# Mutating a minibinder against a bacterial CHY-type domain-containing protein

We begin with a helical minibinder of 92 residues, resting its first and fourth helices against our target, a bacterial CHY-type domain-containing protein. Every structure and binding outcome here comes from computational prediction, not from measurement.

Our starting binder: QSNKMDELKNLMKTGKATNKELYDAFMKAYKQSKRILKKDKNGKKFLRKLEKLKRLMKKFKKEGKKSRPSKEIIRLVYDVAIKTQKVMLANQ

Our target: MDKITIQGKVVYGVNIDQHTQCKHYHSHLDVIAIKFKCCQKYFSCFFCHKEMTSHPAEKWTLKDFDTYAVLCGKCGLELKINHYFWSDFQCPCCMEKFNPGCKNHWMLYFDHGPNTKYQGNTQCFSKPNSGLV

Modelled complex:
């Protein structure tokens, strides 16, 4: 199966299941899908996009972070990128946990800006008290 | 310097608050965010979101004892919490 529909939204992936888990990431916490800027389609992961398309992935930049591009694979809530960063790895609608390990792969989807410190971009999207002192 | 809209966001995530408890927390957050956003040049869009959120929260309070906030309420709370925080930090 290489696509599903959740709440009227199509999600692509290699061996994708009903909660957007795929061949590459199939833990029960792997429940988000990302819309790719280049083609405006949801994929279950970066490697699904790479395998299923013939164009390179285009990263979302800082000025794009108010765009709806994250989908909860459990309940179908669409989130802005900055909503996802503020979610503390939990869906605000259905309360299911997201995989916090996905943070290690954010650079595949999101550009922190080559002219800004990595810490500065993260600070803009951290929880309010993470930048304290 | 606590962001009360962010505290409301976190209270909603517990799933344990009644509609009245969420509404009461919202009204405190509303007053804070309104004051902060009025000072920001780019705050008009978010003031409109905040007023829409107030209307939705009034209806939510009337829906019954305990229910889940709608996806629209959740999104507006996040939008306002994030913008309120950005303005608070810029004024440090």
């Amino acid at each position: 199966m290489d696509k599903i529909t959740i709440q009227g939204k199509v999600v692509y992936g290699v061996n994708i299941d009903q909660h957007t888990q795929c061949k590459h990431y199939h833990s029960h916490l792997d429940v988000i899908a990302i819309k790719f800027k280049c083609c405006q389609k949801y994929f279950s992961c970066f490697f699904c996009h790479k395998e299923m398309t013939s164009h390179p992935a285009e990263k979302w930049t800082l000025k794009d972070f108010d765009t709806y591009a994250v989908l909860c694979g459990k309940c179908g809530l669409e989130l802005k990128i900055n909503h996802y960063f503020w979610s503390d790895f939990q869906c605000p609608c259905c309360m299911e946990k997201f995989n916090p390990g996905c943070k290690n792969h954010w650079m595949l989807y999101f550009d922190h800006g080559p002219n800004t410190k990595y810490q500065g971009n993260t600070q803009c999207f951290s929880k309010p008290n993470s930048g304290l002192v | 310097q606590s962001n009360k809209m962010d505290e409301l966001k976190n209270l909603m995530k517990t799933g344990k608050a009644t509609n009245k408890e969420l509404y009461d927390a919202f009204m405190k957050a509303y007053k804070q965010s309104k004051r902060i956003l009025k000072k920001d040049k780019n705050g008009k869009k978010f003031l409109r979101k905040l007023e829409k959120l107030k209307r939705l929260m009034k209806k939510f309070k009337k829906e019954g004892k305990k229910s889940r906030p709608s996806k629209e309420i959740i999104r507006l709370v996040y939008d306002v919490a994030i913008k309120t925080q950005k303005v608070m930090l810029a004024n440090q």

Along the binder's fourth helix, Ile74 and Tyr78 lean on target Pro92, Arg75 and Asp79 reach target His83, and Tyr78 and Ile82 meet target Trp86. From the first helix, binder Asp6 and Lys9 touch that same tryptophan.

Each mutation is made in the best binder so far, which we call the incumbent.

## p.Lys49Arg

Binder Lys49, in the third helix, sits near the similarly charged target Lys80. With arginine here, predicted binding shows no real change from the incumbent. The positive charges remain neighbours, so any repulsion presumably persists.

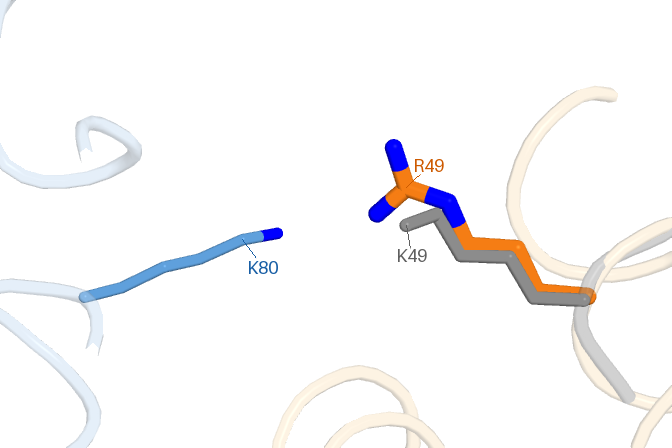
Here is p.Lys49Arg beside target Lys80, with the old side chain gray, the new one orange and the target's residues blue. Throughout, dashed lines are the polar contacts of just the one model drawn; the text goes by what most predictions agree on, which may be fewer bonds.

## p.Ile82Val

Binder Ile82 nestles against Asn82, His83 and Trp86 on a target helix. Relative to the incumbent, valine makes this a far poorer predicted binder. The mutant cannot be placed reliably on the target, which suggests that the missing methyl group supplies important packing.

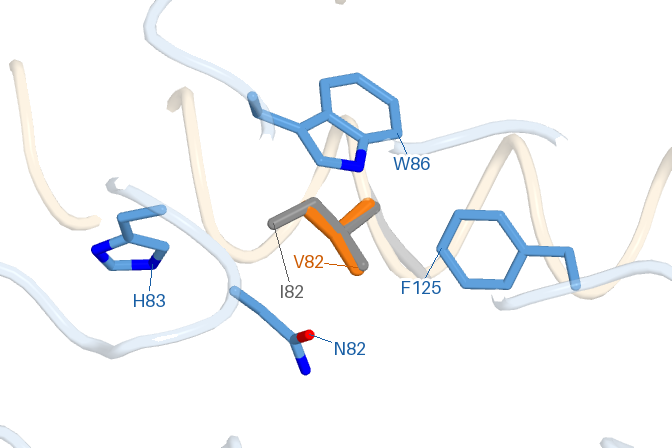
We see p.Ile82Val with target Asn82, His83, Trp86 and Phe125.

## p.Asp79Gly

Binder Asp79 forms a salt bridge with target Lys80 and a hydrogen bond with target His83. In the prediction, glycine appears severely detrimental to binding, and no dependable arrangement emerges. Losing the carboxylate is the likely cause, though glycine may also loosen the helix.

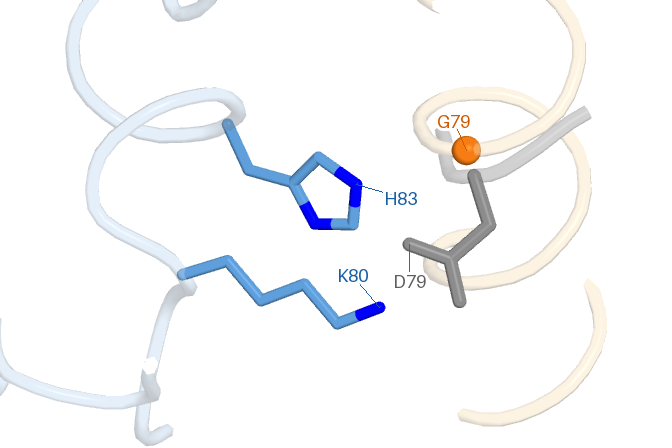
This is p.Asp79Gly beside target Lys80 and His83.

## p.Arg75Tyr

Binder Arg75 lies against target Tyr68 and His83 and hydrogen-bonds to the backbone of target Glu78. After the change to tyrosine, the binder is expected to hold on far more tightly than the incumbent does, so we carry this mutation forward.

Tyr75 keeps those interactions and adds target Leu77. A rigid aromatic ring probably fills this partly hydrophobic surface better than a flexible, charged chain. Nearby, binder Ile82 loses touch with target His83, and binder Asp79 comes near the similarly charged target Asp66.

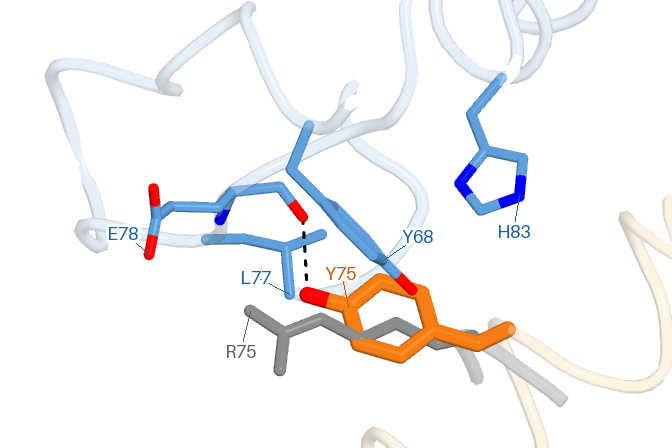
Target Tyr68, Leu77, Glu78 and His83 are drawn around p.Arg75Tyr.

## p.Ile74Val

Binder Ile74 rests on Pro92 and Cys93 in a target loop. With valine, the modelled binder ends up binding worse. It still reaches the same residues, so the contacts alone don't explain the loss; perhaps the smaller side chain covers them less fully.

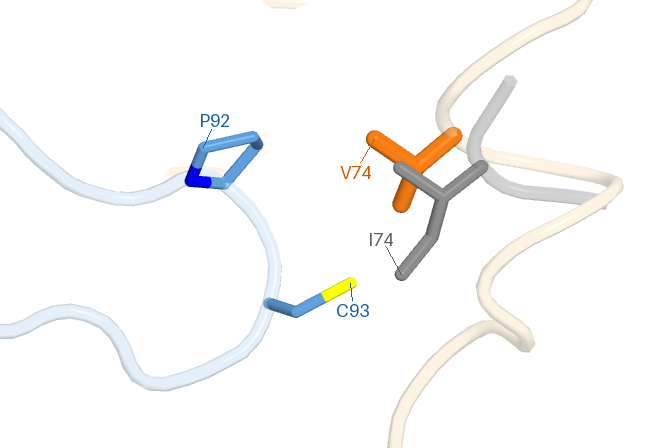
Here p.Ile74Val is shown with target Pro92 and Cys93.

## p.Ile82Val alongside Tyr75

In our present incumbent, binder Ile82 touches target Asn82 and Trp86. Valine in this setting gives a large predicted regression. It keeps target Trp86 but loses Asn82, and binder Lys13 loses a salt bridge to target Asp88. Valine seems too short to span this patch.

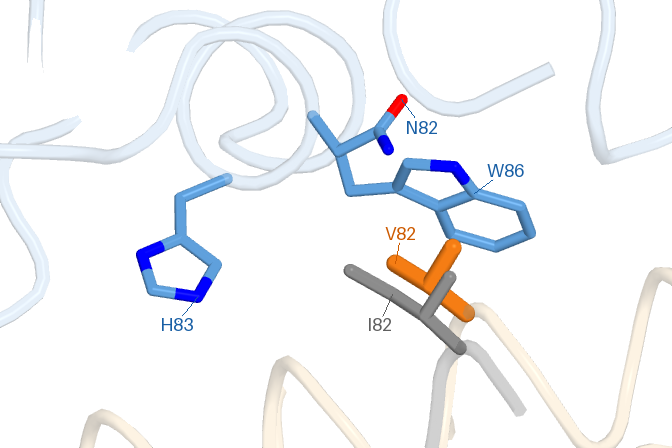
This view shows p.Ile82Val with target Asn82, His83 and Trp86.

## p.Lys4Gly

Binder Lys4, early in the first helix, makes no lasting contact with the target. Relative to the incumbent, glycine gives a roughly equivalent predicted binder. It makes no lasting contact either, which probably explains the indifference.

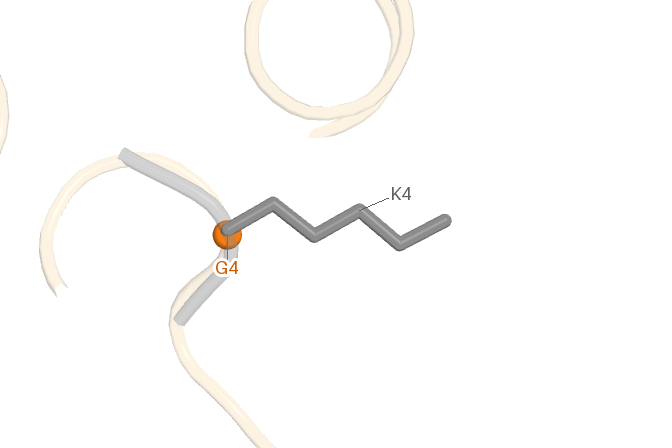
We see p.Lys4Gly, with no target residue near enough to draw.

## p.Asp79Thr

Back at binder Asp79, we have bonds to target Lys80 and His83, but also the negative target Asp66 nearby. Threonine appears strongly detrimental to computed binding. This mutant finds no trustworthy placement. Any relief from repulsion is apparently outweighed by losing the salt bridge.

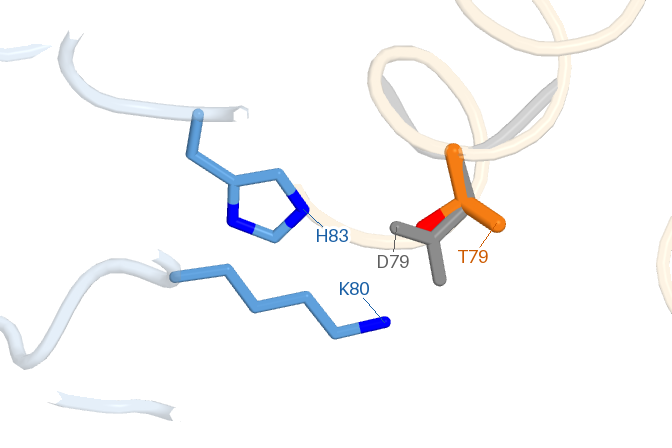
The p.Asp79Thr mutant is laid onto the earlier design's pose, beside target Lys80 and His83.

## p.Asp79Ser

Now serine, small and unbranched, replaces that same binder aspartate facing target Lys80 and His83. After this mutation, the binder is predicted to hold on far more loosely than the incumbent does. Its position on the target is again uncertain. Glycine, threonine and serine differ in shape, but all lack the carboxylate, which points to that group as the requirement.

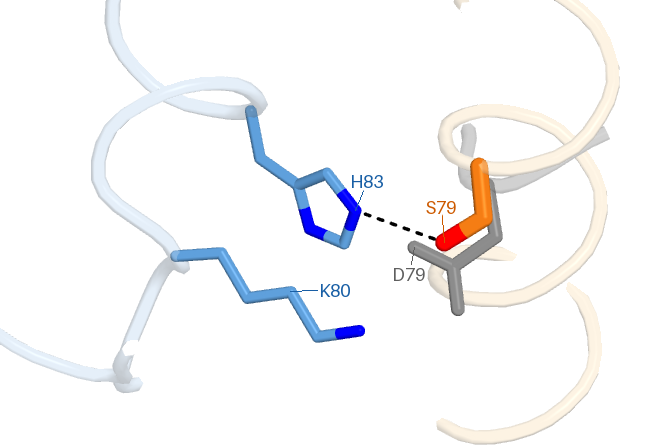
Target Lys80 and His83 are drawn beside p.Asp79Ser.

## p.Met5Phe

Binder Met5, in the first helix, has no persistent partner on the target. With phenylalanine, the binder ends up binding better in the prediction, and our incumbent now carries both Phe5 and Tyr75.

The new ring settles against target Trp86, and aromatic packing plausibly explains the gain. The surroundings adjust too: binder Tyr78 picks up target Ser87, and binder Ile82 regains target His83. Binder Asp6 and Gln85 stop packing against the tryptophan, while binder Asp79 is no longer close to target Asp66.

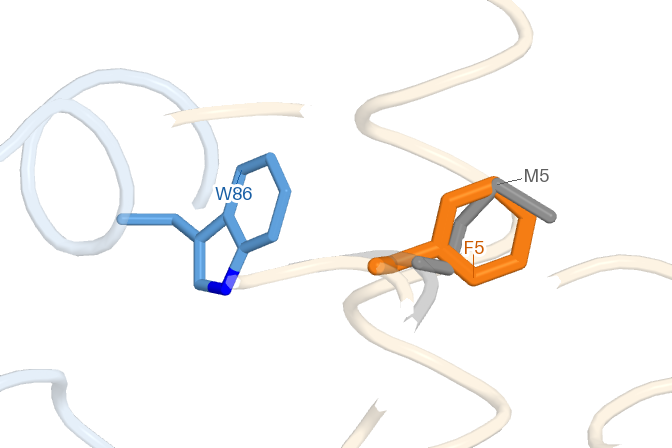
Here is p.Met5Phe beside target Trp86, with the old binder laid onto the new pose.

## p.Asp6Glu

Next door, binder Asp6 hydrogen-bonds to target Trp86. Glutamate brings essentially no predicted change from the incumbent, so aspartate stays. The longer chain keeps the bond and packs against the tryptophan, but approaches the negative target Asp88. Binder Arg68 also loses its hydrogen bond to the backbone of target Cys93. Gains and losses may simply cancel.

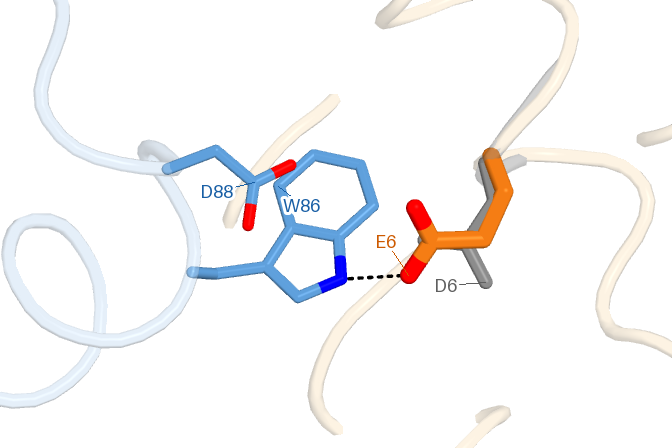
We see p.Asp6Glu with target Trp86 and Asp88.

## p.Ala81Ile

Binder Ala81, in the fourth helix, sits against target Trp86. Relative to the incumbent, isoleucine makes a much poorer predicted binder. It still touches the tryptophan, but binder Phe5 and Lys9 no longer pack there, and binder Arg68 loses its bond to target Cys93. The extra bulk probably crowds a site that is already full.

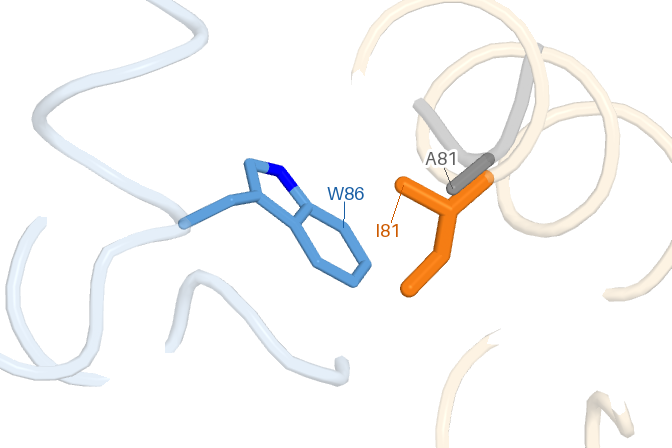
This is p.Ala81Ile beside target Trp86.

## p.Val77Ile

A turn away, binder Val77 has no consistent contact with the target. Isoleucine appears inconsequential for predicted binding. It only grazes target Trp86, presumably too lightly to matter.

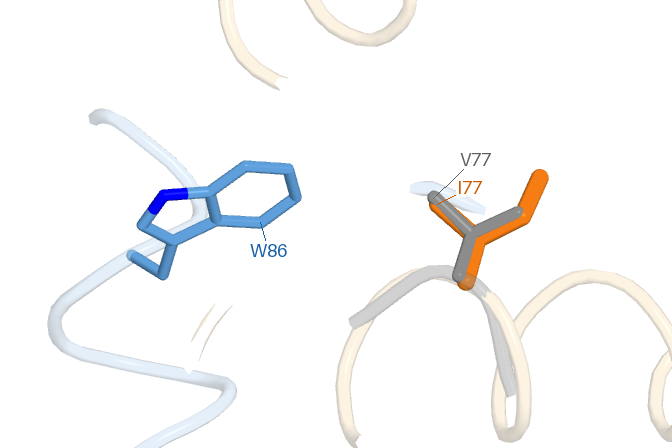
Target Trp86 is drawn with p.Val77Ile.

## p.Tyr75Arg

Binder Tyr75 covers target Tyr68, Leu77 and His83 and bonds to the backbone of target Glu78. After reversion to arginine, the binder is expected to hold on much more loosely than the incumbent does. Of those partners, arginine keeps only His83, although binder Lys71 gains contact with target Cys93. We now have the swap in both directions, and both suggest that the ring suits this surface.

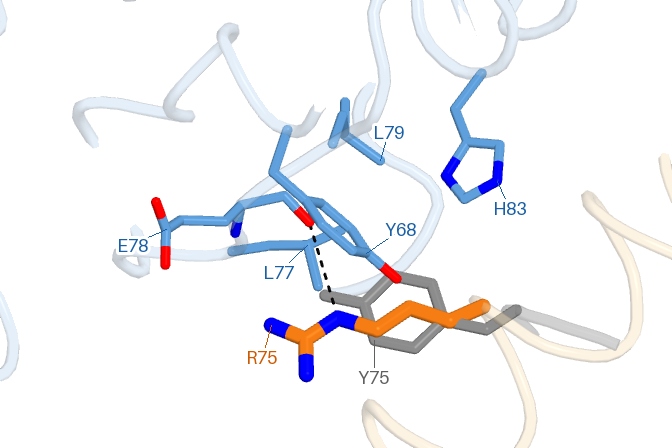
Here is p.Tyr75Arg among target Tyr68, Leu77, Glu78, Leu79 and His83.

## p.Met88His

Binder Met88, late in the fourth helix, has no regular target partner. With histidine, the modelled binder ends up binding about as well as before. Histidine finds no steady partner either, so this position probably lies outside the working interface.

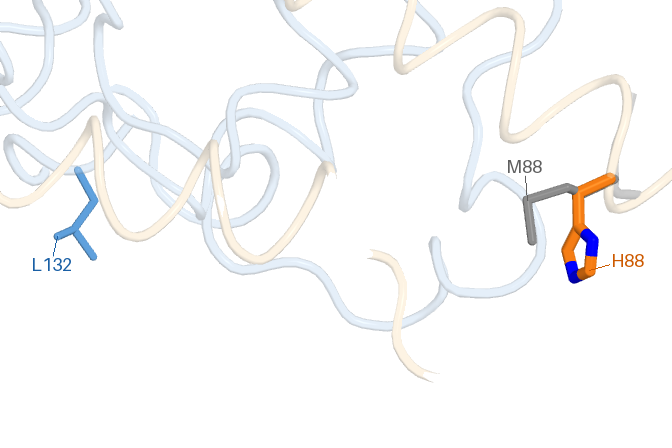
This view shows p.Met88His with target Leu132.

## p.Ile82Met

In the incumbent, binder Ile82 contacts target Asn82, His83 and Trp86. Methionine gives a large predicted regression. It loses target His83, and binder Lys13 loses its hydrogen bond to the backbone of target Ser87. Taken with valine, this suggests that the site needs isoleucine's particular size and branching as well as its hydrophobicity.

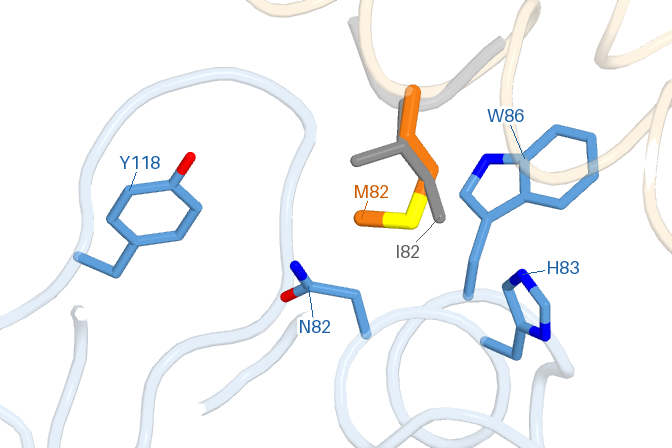
We see p.Ile82Met with target Asn82, His83, Trp86 and Tyr118.

## What this target wants from a binder

Our best design combines p.Arg75Tyr and p.Met5Phe. It is predicted to bind far better than the starting design, with a confidently modelled interface.

Its sequence: QSNKFDELKNLMKTGKATNKELYDAFMKAYKQSKRILKKDKNGKKFLRKLEKLKRLMKKFKKEGKKSRPSKEIIYLVYDVAIKTQKVMLANQ

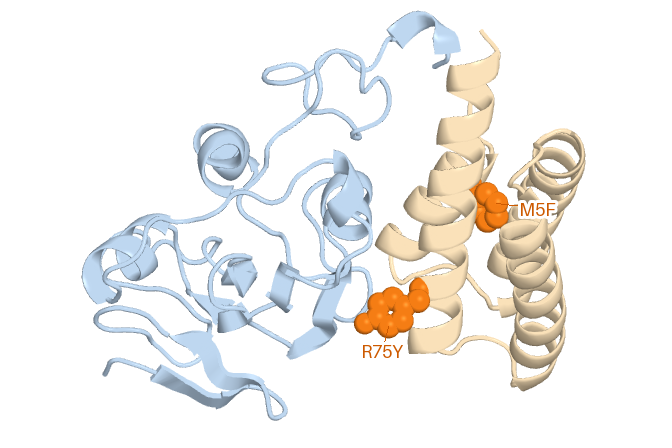
The whole final complex has the target pale blue, the binder pale orange and the side chains that differ from the start as orange spheres.

The predictions favor an interface carried by the binder's fourth helix. They call for tyrosine at position 75, over target Tyr68, Leu77 and His83, and aspartate at 79, paired with target Lys80 and His83. They prefer isoleucine both at 74, against the target's Pro92 loop, and at 82, against its helix. Around target Trp86, they favor phenylalanine at binder position 5 and a small alanine at 81. Binder Tyr78, Lys9 and Lys13 also line this region, though no mutant tests them.

What should we avoid? The predictions argue against small neutral residues at binder position 79, arginine at 75, valine at 74 or 82, methionine at 82, and added bulk at 81. The mutations tried at 4, 6, 49, 77 and 88 make little computed difference. Above all, they favor closely fitted aromatic and aliphatic side chains around target His83 and Trp86, with the salt bridge to target Lys80 intact.